# Changing an antibody Fv against a Lachnospiraceae replication initiator protein A domain protein

Target, the replication initiator protein A domain protein: MKYEYMKESEQMLQYFRFPKFLLKLRISQNAKFLYMILYDRARISRKNSWIDKYGNVYLIFPIDELSVQIGKCKSSVKTALKELDDVGLLVRRSGGFSKPNHLYVKNSI

Starting heavy (HC) and light (LC) variable domains, each numbered sequentially: VH: QVQLVQSGAEVKKPGSSVKVSCKASGGSFSDYGISWVRQAPGQGLEWMGGIILVQDIINYAQKFQGRVTITADESTSTAYMELSSLRSEDTAVYYCARLGLFPGFGFDIWGQGTMVTVSS VL: DIQMTQSPSTLSASVGDRVTITCRASRDIETELAWYQQKPGKAPKLLIYLSIFLASGVPSRFSGSGSGTEFTLTISSLQPDDFATYYCQQTLYTKHITFGGGTKVEIK

Modelled complex:
Amino acid sequence: MKYEYMKESEQMLQYFRFPKFLLKLRISQNAKFLYMILYDRARISRKNSWIDKYGNVYLIFPIDELSVQIGKCKSSVKTALKELDDVGLLVRRSGGFSKPNHLYVKNSI
Amino acid sequence: QVQLVQSGAEVKKPGSSVKVSCKASGGSFSDYGISWVRQAPGQGLEWMGGIILVQDIINYAQKFQGRVTITADESTSTAYMELSSLRSEDTAVYYCARLGLFPGFGFDIWGQGTMVTVSS
Amino acid sequence: DIQMTQSPSTLSASVGDRVTITCRASRDIETELAWYQQKPGKAPKLLIYLSIFLASGVPSRFSGSGSGTEFTLTISSLQPDDFATYYCQQTLYTKHITFGGGTKVEIK
């Protein structure tokens, strides 16, 4: 890995959008980070018309893949998902037998 | 654990049609995208079209618009690609591929390929 | 449509070499890029998704980097099993899928 001082002329690195309302929430840093990842993926789902019959953007994101994306064990991911569900920022719905769950990310209004 | 199993090789005459099947085993594909990608001998990968999850939306590459028909039967977890008005240039291996867990994942599961040979 | 350009089209290398393959997108695709490996007579195999994440079972000698319009696939120490053709694919827009033209890695 090579790292240099940020130069006046250099462009910013790629980033995830971190909704600032998360800073005020009393949820774990893992939950905030997880929400940021889910929010970014929801944006991509919208671009690709992954929208249910009620007009809600959804995504498919198994715990195993979330664990990879955030670099945390599965139990930490499950805890963070529950935190988001408990505060109303996430709804998880069954996709049916042998199908992955649909995740619905909610915005601050 | 999901596998994509395609129908067997076909030899076709110019002007005819071919219909290749792609069956998902070990699960359903209704919540995923299925695409068809072909590869002529010695050539690269060429996307032909695909069906998008839950919306039953079908997209075709402009090159194949009007000649390709993609369908799916959710009850049997089978997707189909039919290419009409075959030419010798359509000789290729035809793959079905599952778009992964979300749009940005890419194609995580590929069928074994179906060789379609178009010759007089 | 997003055009994907790979370079080089063919690369000769020896076992143990560090190999770098480049993929350029015609417009900003953020980090939404996948890499595939294909051996003769076989279906492509997903190596990397979201520009940097290794697919399951892919050896750690493979790595991806880049963002925006420029991306690289690196093999840190080429192995006999790595002689194959490599393809990039933009994953930002799934309504019109596009692949790079491929890079064939051959034994020197």

All structures here, and every gain, loss or lack of change in binding, come from computation rather than measurement.

## Candidate 1

The first changes were HC Gln55His with LC Glu30Asp/Thr31Gln/Tyr49His. HC Gln55, in CDR-H2, hydrogen-bonded to the backbone of target Ile51. In CDR-L1, Glu30 formed a salt bridge with target Arg43 while lying near the like-charged Asp40, and Thr31 rested against target Gln14. LC framework Tyr49 packed against and hydrogen-bonded to target Glu65.

Predicted affinity fell sharply, so the starting design stayed. The complex could not be modelled reliably, leaving the new contacts unknown. Asp and His are shorter than the Glu and Tyr they replaced and may have fallen short of their polar partners.

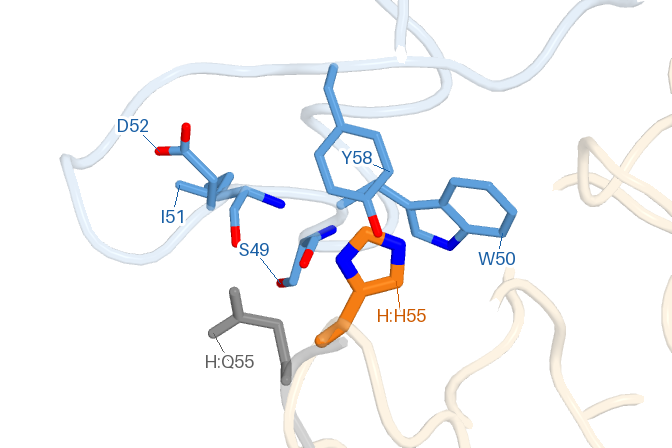
HC Gln55His laid onto the earlier pose near target Trp50, Ile51 and Tyr58, with the old side chain gray, the new one orange and target residues blue. These views use one predicted model apiece and draw its polar contacts as dashes; some don't hold up in repeat predictions, and the text doesn't count them.

## Candidate 2

HC Leu101Ile was paired with LC Leu92Gly. Leu101, in CDR-H3, lay against target Pro62, and Leu92, in CDR-L3, hydrogen-bonded to target Asn48 through its backbone.

The pair was predicted to weaken binding greatly and was dropped. No dependable pose emerged. Gly can still make a backbone hydrogen bond, but its flexibility may have loosened the loop, while Ile branches closer to the backbone than Leu and may have fitted differently.

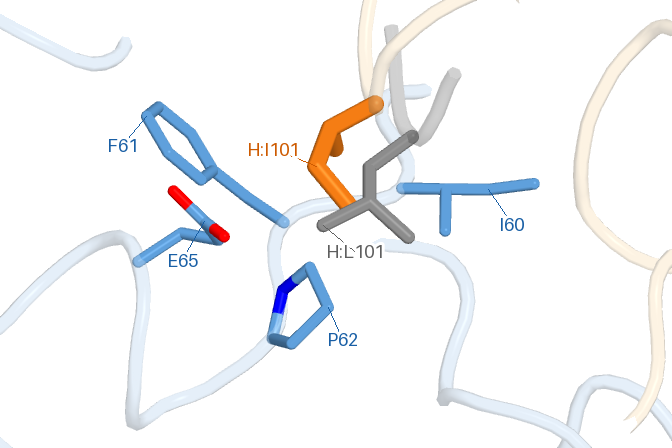
HC Leu101Ile beside target Ile60, Phe61, Pro62 and Glu65.

## Candidate 3

This candidate combined HC Asp31Tyr/Leu101Gly/Phe102Tyr with LC Thr94Arg. HC Asp31 only grazed the target, including Trp50 and Lys99. HC Leu101 touched target Pro62, and Phe102 packed against target Arg41 and Phe61. LC Thr94 held target Asn48 through packing and both backbone and side-chain hydrogen bonds.

Predicted binding was reduced, and nothing was kept. With the binding mode uncertain, the cause is a guess: Gly removed hydrophobic surface, Tyr102 added a hydroxyl needing a partner, and Arg was much bulkier than Thr.

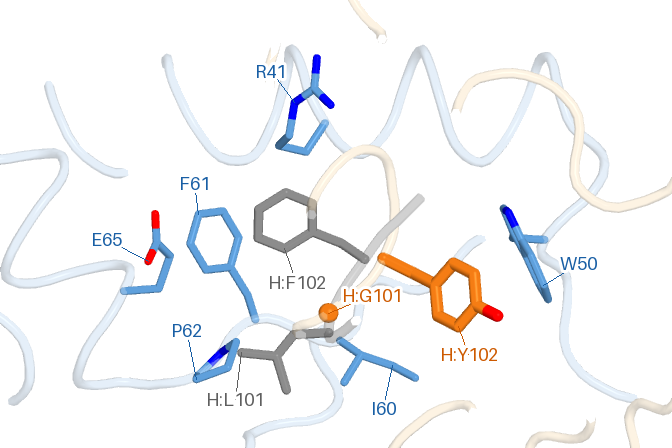
HC Phe102Tyr and Leu101Gly with target Arg41, Trp50, Phe61 and Pro62.

## Candidate 4

Next came HC Ile57Lys with LC Ser51Ala. Ile57, in CDR-H2, brushed target Ser49, while LC Ser51, in CDR-L2, had no lasting target contact.

Predicted binding was essentially unchanged, so the starting design remained the best so far. Lys57 hydrogen-bonded to the backbone of target Ser49, and Ala51 stayed out of contact. Elsewhere, HC Ile52 packed on target Trp50, and LC Glu32 came close to the like-charged target Asp40. An exposed hydrogen bond competes with water, which may explain why this one brought no net gain.

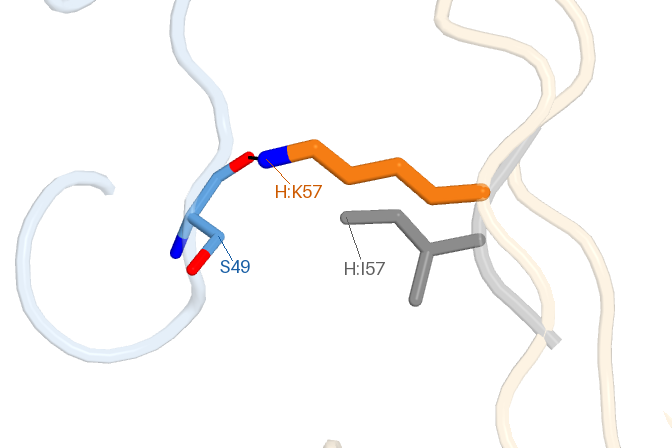
HC Ile57Lys next to target Ser49.

## Candidate 5

HC Ile57Lys appeared again, now with LC Thr31Ser/Thr94Ile/Ile97Val. HC Ile57 had skimmed target Ser49, LC Thr31 had packed on target Gln14, and LC Thr94 had hydrogen-bonded to target Asn48. LC Ile97, in CDR-L3, made no persistent contact.

The set was computed to be about neutral and was not adopted. Ile94 lost the side-chain hydrogen bond but kept the backbone one, and packed against target Asn48 and Trp50. Ser31 only grazed Gln14, and neither Lys57 nor Val97 held a contact. HC Gln55 gained contacts with target Ser49 and Trp50, while LC Glu32 again approached Asp40. Small gains and losses may have cancelled.

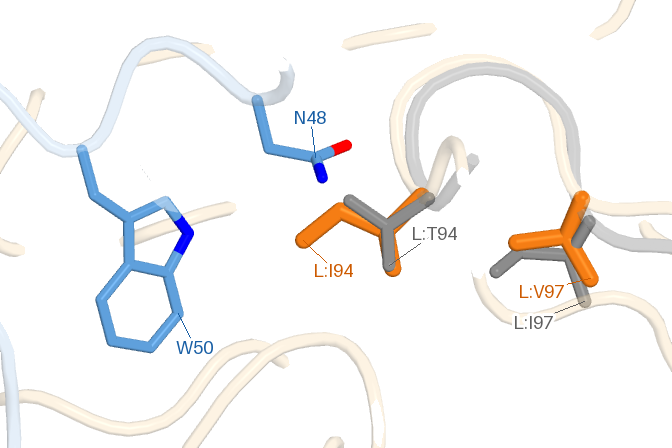
LC Thr94Ile and Ile97Val with target Asn48 and Trp50.

## Candidate 6

Both changes here were in the light chain, LC Asp28Ser/Leu92Asn. Asp28, in CDR-L1, made only glancing contact with target Gln14, and Leu92 supplied a backbone hydrogen bond to target Asn48.

This pair was expected to reduce affinity and was set aside. The model gave no trustworthy placement. Since both Gly and Asn at LC 92 appeared in poorer candidates, the Leu side chain may matter beyond its backbone bond, although neither was tested alone.

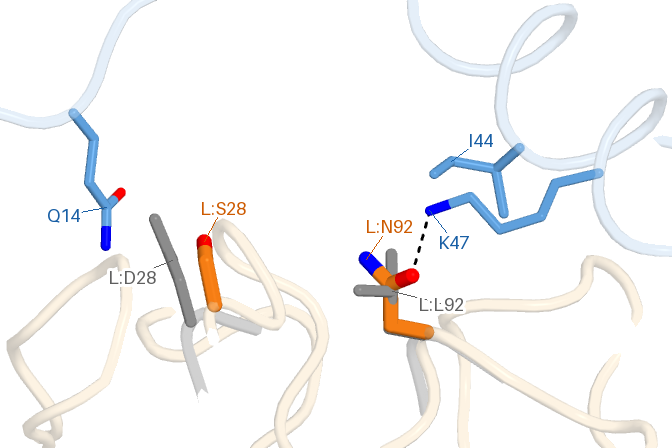
LC Leu92Asn and Asp28Ser with target Gln14, Ile44 and Lys47.

## Candidate 7

HC Leu101Ala/Phe102Leu went in together with LC Glu30Leu/Tyr93Arg. The two HC residues had covered target Pro62, Phe61 and Arg41. LC Glu30 had paired with target Arg43, and LC Tyr93 had lightly touched target Lys47 and Asn48.

A large loss of affinity was predicted, and the starting design stood. The new contacts could not be established. Plausibly, the smaller CDR-H3 side chains covered less surface, while removing an acid and adding Arg suited the basic Arg43 and Lys47 region poorly.

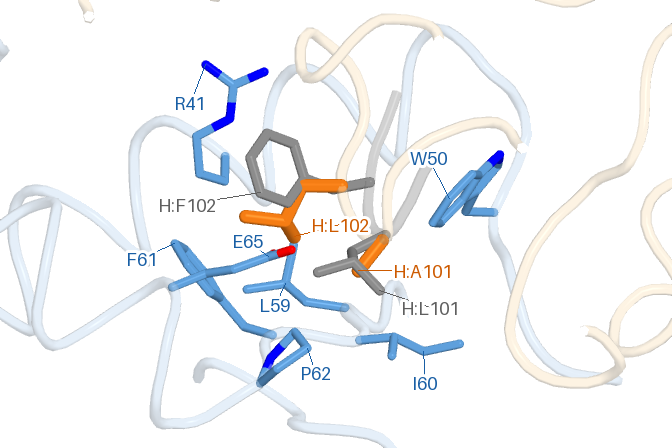
HC Phe102Leu and Leu101Ala facing target Arg41, Ile60, Phe61 and Pro62.

## Candidate 8

The changes were HC Val54Phe/Phe102Ile and LC Glu30Met/Tyr93Phe. HC Val54, in CDR-H2, sat against target Tyr58, and Phe102 against target Arg41 and Phe61. LC Glu30 made the salt bridge to target Arg43, with Tyr93 at the fringe of target Lys47 and Asn48.

They were computed to be strongly unfavorable and were discarded. No pose was convincing. Met cannot form a salt bridge, and Ile lacks the flat ring that suits arginine and aromatic neighbours, so either loss could have contributed.

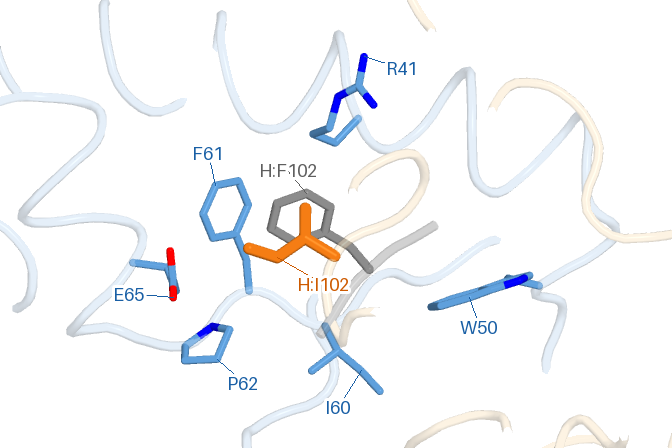
HC Phe102Ile with target Arg41, Trp50 and Phe61.

## Candidate 9

HC Ile52Met was combined with LC Lys95Asp. Ile52, in CDR-H2, had slight contact with target Asn48 and Trp50. Lys95, in CDR-L3, lay along target Asn48 and hydrogen-bonded to Ser49.

Predicted affinity fell, and neither change was retained. The structure was too uncertain to show why. Asp reverses the charge and lacks the reach and hydrogen-bond donor of Lys, though a cost from the flexible Met is also possible.

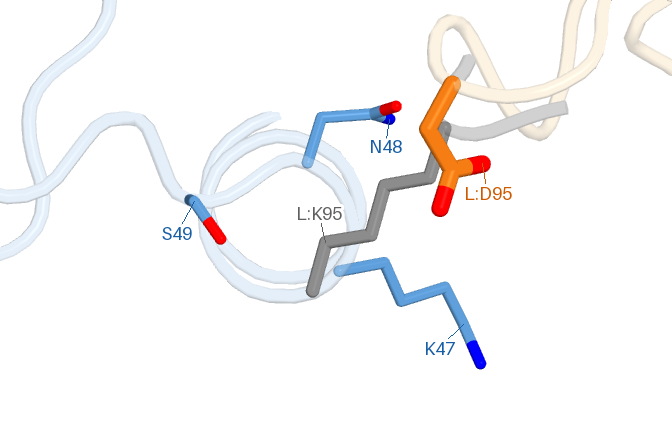
LC Lys95Asp near target Lys47, Asn48 and Ser49.

## Candidate 10

This one carried HC Phe102Val and LC Glu30Arg/Tyr49Thr/Leu50Phe. HC Phe102 had contacted target Arg41 and Phe61, LC Glu30 target Arg43, and LC Tyr49 target Glu65. LC Leu50, in CDR-L2, had just reached target Arg41 and Gln69.

Predicted binding was greatly reduced, leaving the starting design in place. Again the Fv could not be positioned with confidence. Arg30 would put a positive charge opposite Arg43, and two aromatic contact residues had become small ones, giving several possible causes.

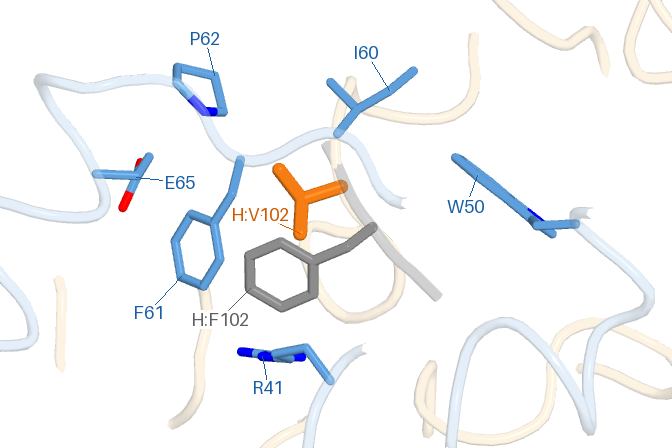
HC Phe102Val with target Arg41, Phe61 and Pro62.

## Candidate 11

HC Leu101Trp was tried with LC Tyr49Ser. Leu101 had packed against target Pro62, and Tyr49 had both packing and a hydrogen bond with target Glu65.

The combination was expected to reduce affinity substantially and was not kept. It yielded no reliable complex. Ser probably could not span the distance Tyr did. Smaller, similar-sized and larger replacements for Leu101 had now all appeared in poorer candidates, suggesting a shape preference, but always alongside other changes.

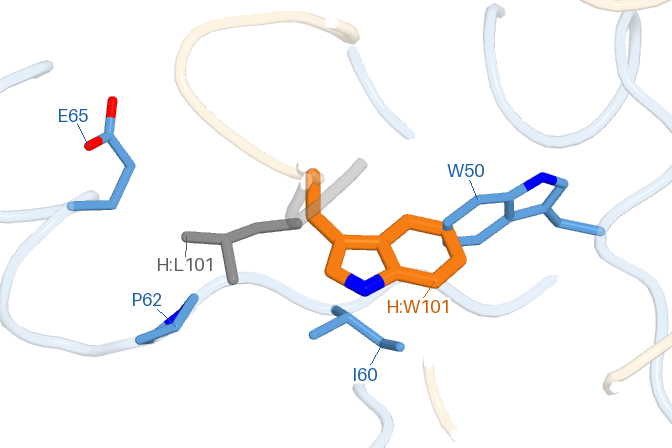
HC Leu101Trp laid onto the earlier pose near target Trp50, Ile60, Pro62 and Glu65.

## Candidate 12

All the changes were in the heavy chain: HC Tyr32Val/Gln55Pro/Ile57Lys/Gly100Asn. Tyr32, in CDR-H1, had rested on target Pro100, and Gln55 had bonded to the backbone of target Ile51. Ile57 and CDR-H3 Gly100 had only brushed target Ser49 and Trp50, respectively.

The set was predicted to strengthen binding greatly and became the best design so far. The pose shifted. Val32 now packed on target Ile60, Pro55 on Tyr58 and Lys57 on Trp50, while Asn100 packed against and hydrogen-bonded to target Glu65.

Elsewhere, HC Val54 moved from target Tyr58 to Lys99 and His102, and HC Glu74 formed a salt bridge with Lys99. HC Ser30 lost its hydrogen bond to Lys99, and HC Leu101 left Pro62. The new bond to Glu65 and a stiffer CDR-H2 may have favored this arrangement. No single change can take the credit, and Lys57 had earlier appeared in two neutral candidates.

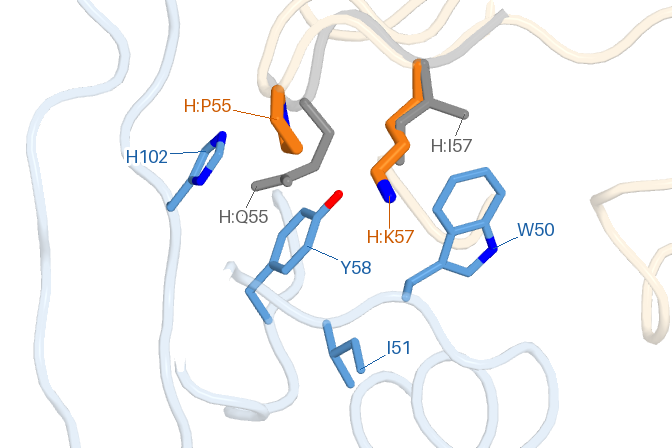
HC Gln55Pro and Ile57Lys, with the old binder laid onto the new pose, beside target Trp50, Ile51, Tyr58 and His102.

## Candidate 13

LC Thr94Ile/Ile97Val was added to candidate 12. In that design, Thr94 packed on target Asn48 and Trp50, with a backbone hydrogen bond to Asn48 and a side-chain one to Trp50. Ile97 had no stable target contact.

Predicted affinity rose, making this the best design so far. Ile94 kept the packing and the backbone bond but gave up the bond to Trp50, and Val97 remained out of contact. HC Ile52 gained packing on target Trp50, HC Lys57 bonded to the backbone of target Ile51, and HC Pro103 reached target Leu59. HC Val54 and Pro55 lost their packing on target His102 and Tyr58, respectively.

A more hydrophobic setting for Trp50 is a plausible explanation, though Val97 could have acted indirectly. The same pair was part of neutral candidate 5, so its value may depend on the pose or the accompanying changes.

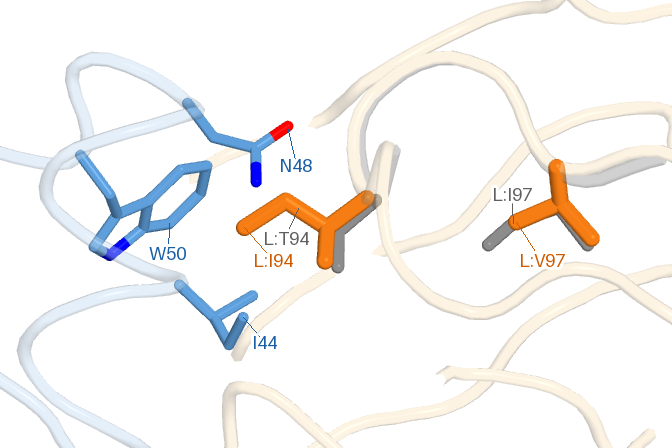
LC Thr94Ile and Ile97Val with target Ile44, Asn48 and Trp50.

## Candidate 14

HC Ser30Ile/Asn100Phe and LC Leu92Tyr/Ile94Leu were introduced into candidate 13. HC Ser30 no longer had a regular contact, while Asn100 hydrogen-bonded to target Glu65. LC Leu92 packed on target Ile44 and Lys47, LC Ile94 on Asn48 and Trp50, and both bonded to Asn48 through their backbones.

Predicted affinity dropped steeply, so candidate 13 stayed. No credible pose was obtained. Phe100 could not replace the hydrogen bond to Glu65, and the reshaped CDR-L3 side chains may have disturbed the fit around Asn48.

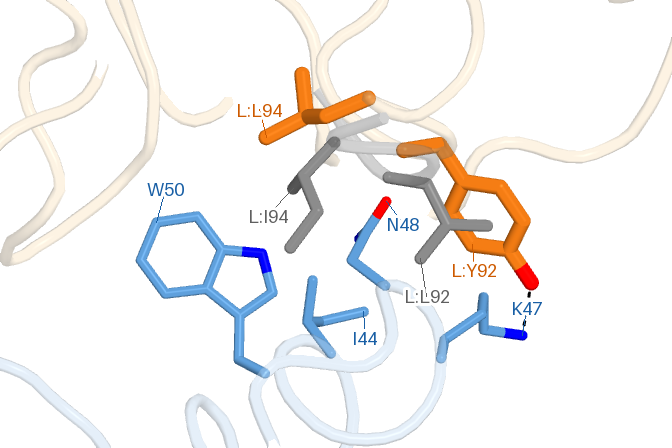
LC Leu92Tyr and Ile94Leu with target Ile44, Lys47, Asn48 and Trp50.

## Candidate 15

HC Asn59Ser/Phe105Thr was also built on candidate 13. Asn59, in CDR-H2, had marginal contact with target Trp50, whereas Phe105, in CDR-H3, packed against target Arg41, Phe61 and Gln69.

The pair was computed to be highly unfavorable and was left out. Neither new side chain held a target contact, and the pose shifted. HC Phe102 moved onto target Arg41 and Phe61, and HC Leu101 onto Ile60. HC Val54 lost target Gly95 and His102, and HC Lys57 lost Trp50. Removing the well-packed Phe105 ring was the likelier cause, although the two changes were not separated.

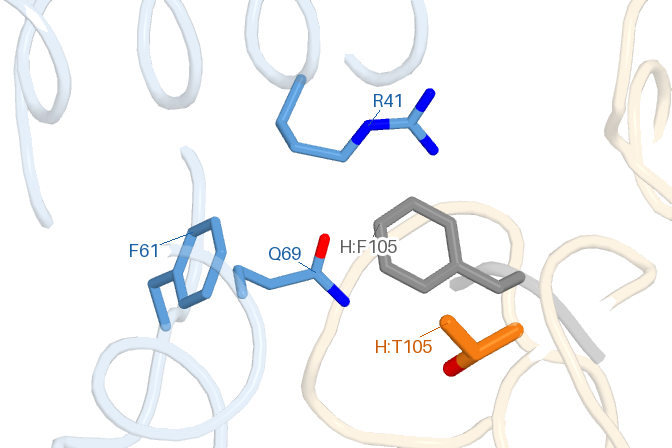
HC Phe105Thr with target Arg41, Phe61 and Gln69.

## The best design and what the target favors

Candidate 13 was the best overall, carrying HC Tyr32Val/Gln55Pro/Ile57Lys/Gly100Asn and LC Thr94Ile/Ile97Val. Its predicted binding was much stronger than that of the starting design, with moderate confidence in the modelled interface.

Final sequences: VH: QVQLVQSGAEVKKPGSSVKVSCKASGGSFSDVGISWVRQAPGQGLEWMGGIILVPDKINYAQKFQGRVTITADESTSTAYMELSSLRSEDTAVYYCARLNLFPGFGFDIWGQGTMVTVSS VL: DIQMTQSPSTLSASVGDRVTITCRASRDIETELAWYQQKPGKAPKLLIYLSIFLASGVPSRFSGSGSGTEFTLTISSLQPDDFATYYCQQTLYIKHVTFGGGTKVEIK

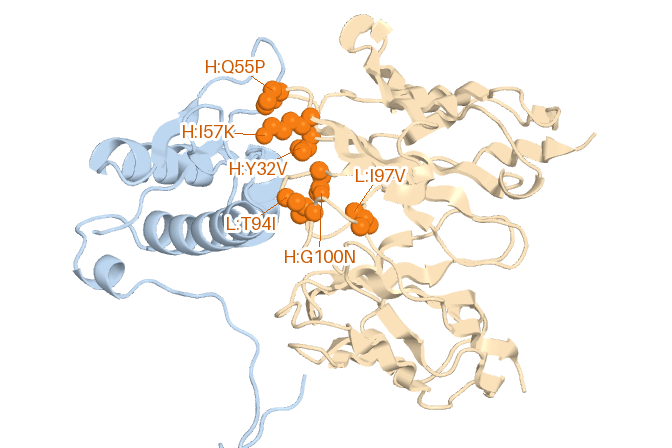
The whole final complex, with the target pale blue, the binder pale orange and side chains that differ from the start as orange spheres.

The predictions favored a largely hydrophobic CDR-H3: Leu101 on target Phe61, Phe102 on Trp50, Pro103 against Arg41, Ile44, Ser45 and Leu59, and Phe105 across Arg41, Phe61 and Gln69. Target Trp50 was further enclosed by HC Ile52 and LC Ile94 and by the long side chains of HC Lys57 and LC Lys95. Compact HC Val32 and Val54 met target Pro62 and Gly95/Lys99, respectively.

Around this packing, the predictions favored matched polar partners: HC Asn100 for target Glu65, LC Tyr49 for Gln69, and acidic LC Glu30 and Glu32 for Arg43 and Arg41. LC Leu92 and Ile94 anchored target Asn48 through their backbones.

They disfavored candidates that replaced HC Leu101, Phe102 or Phe105, changed LC Glu30 or Leu92, shortened LC Tyr49, or reversed the charge of LC Lys95. Because those changes always came in groups, each is a position to treat cautiously rather than a proven requirement.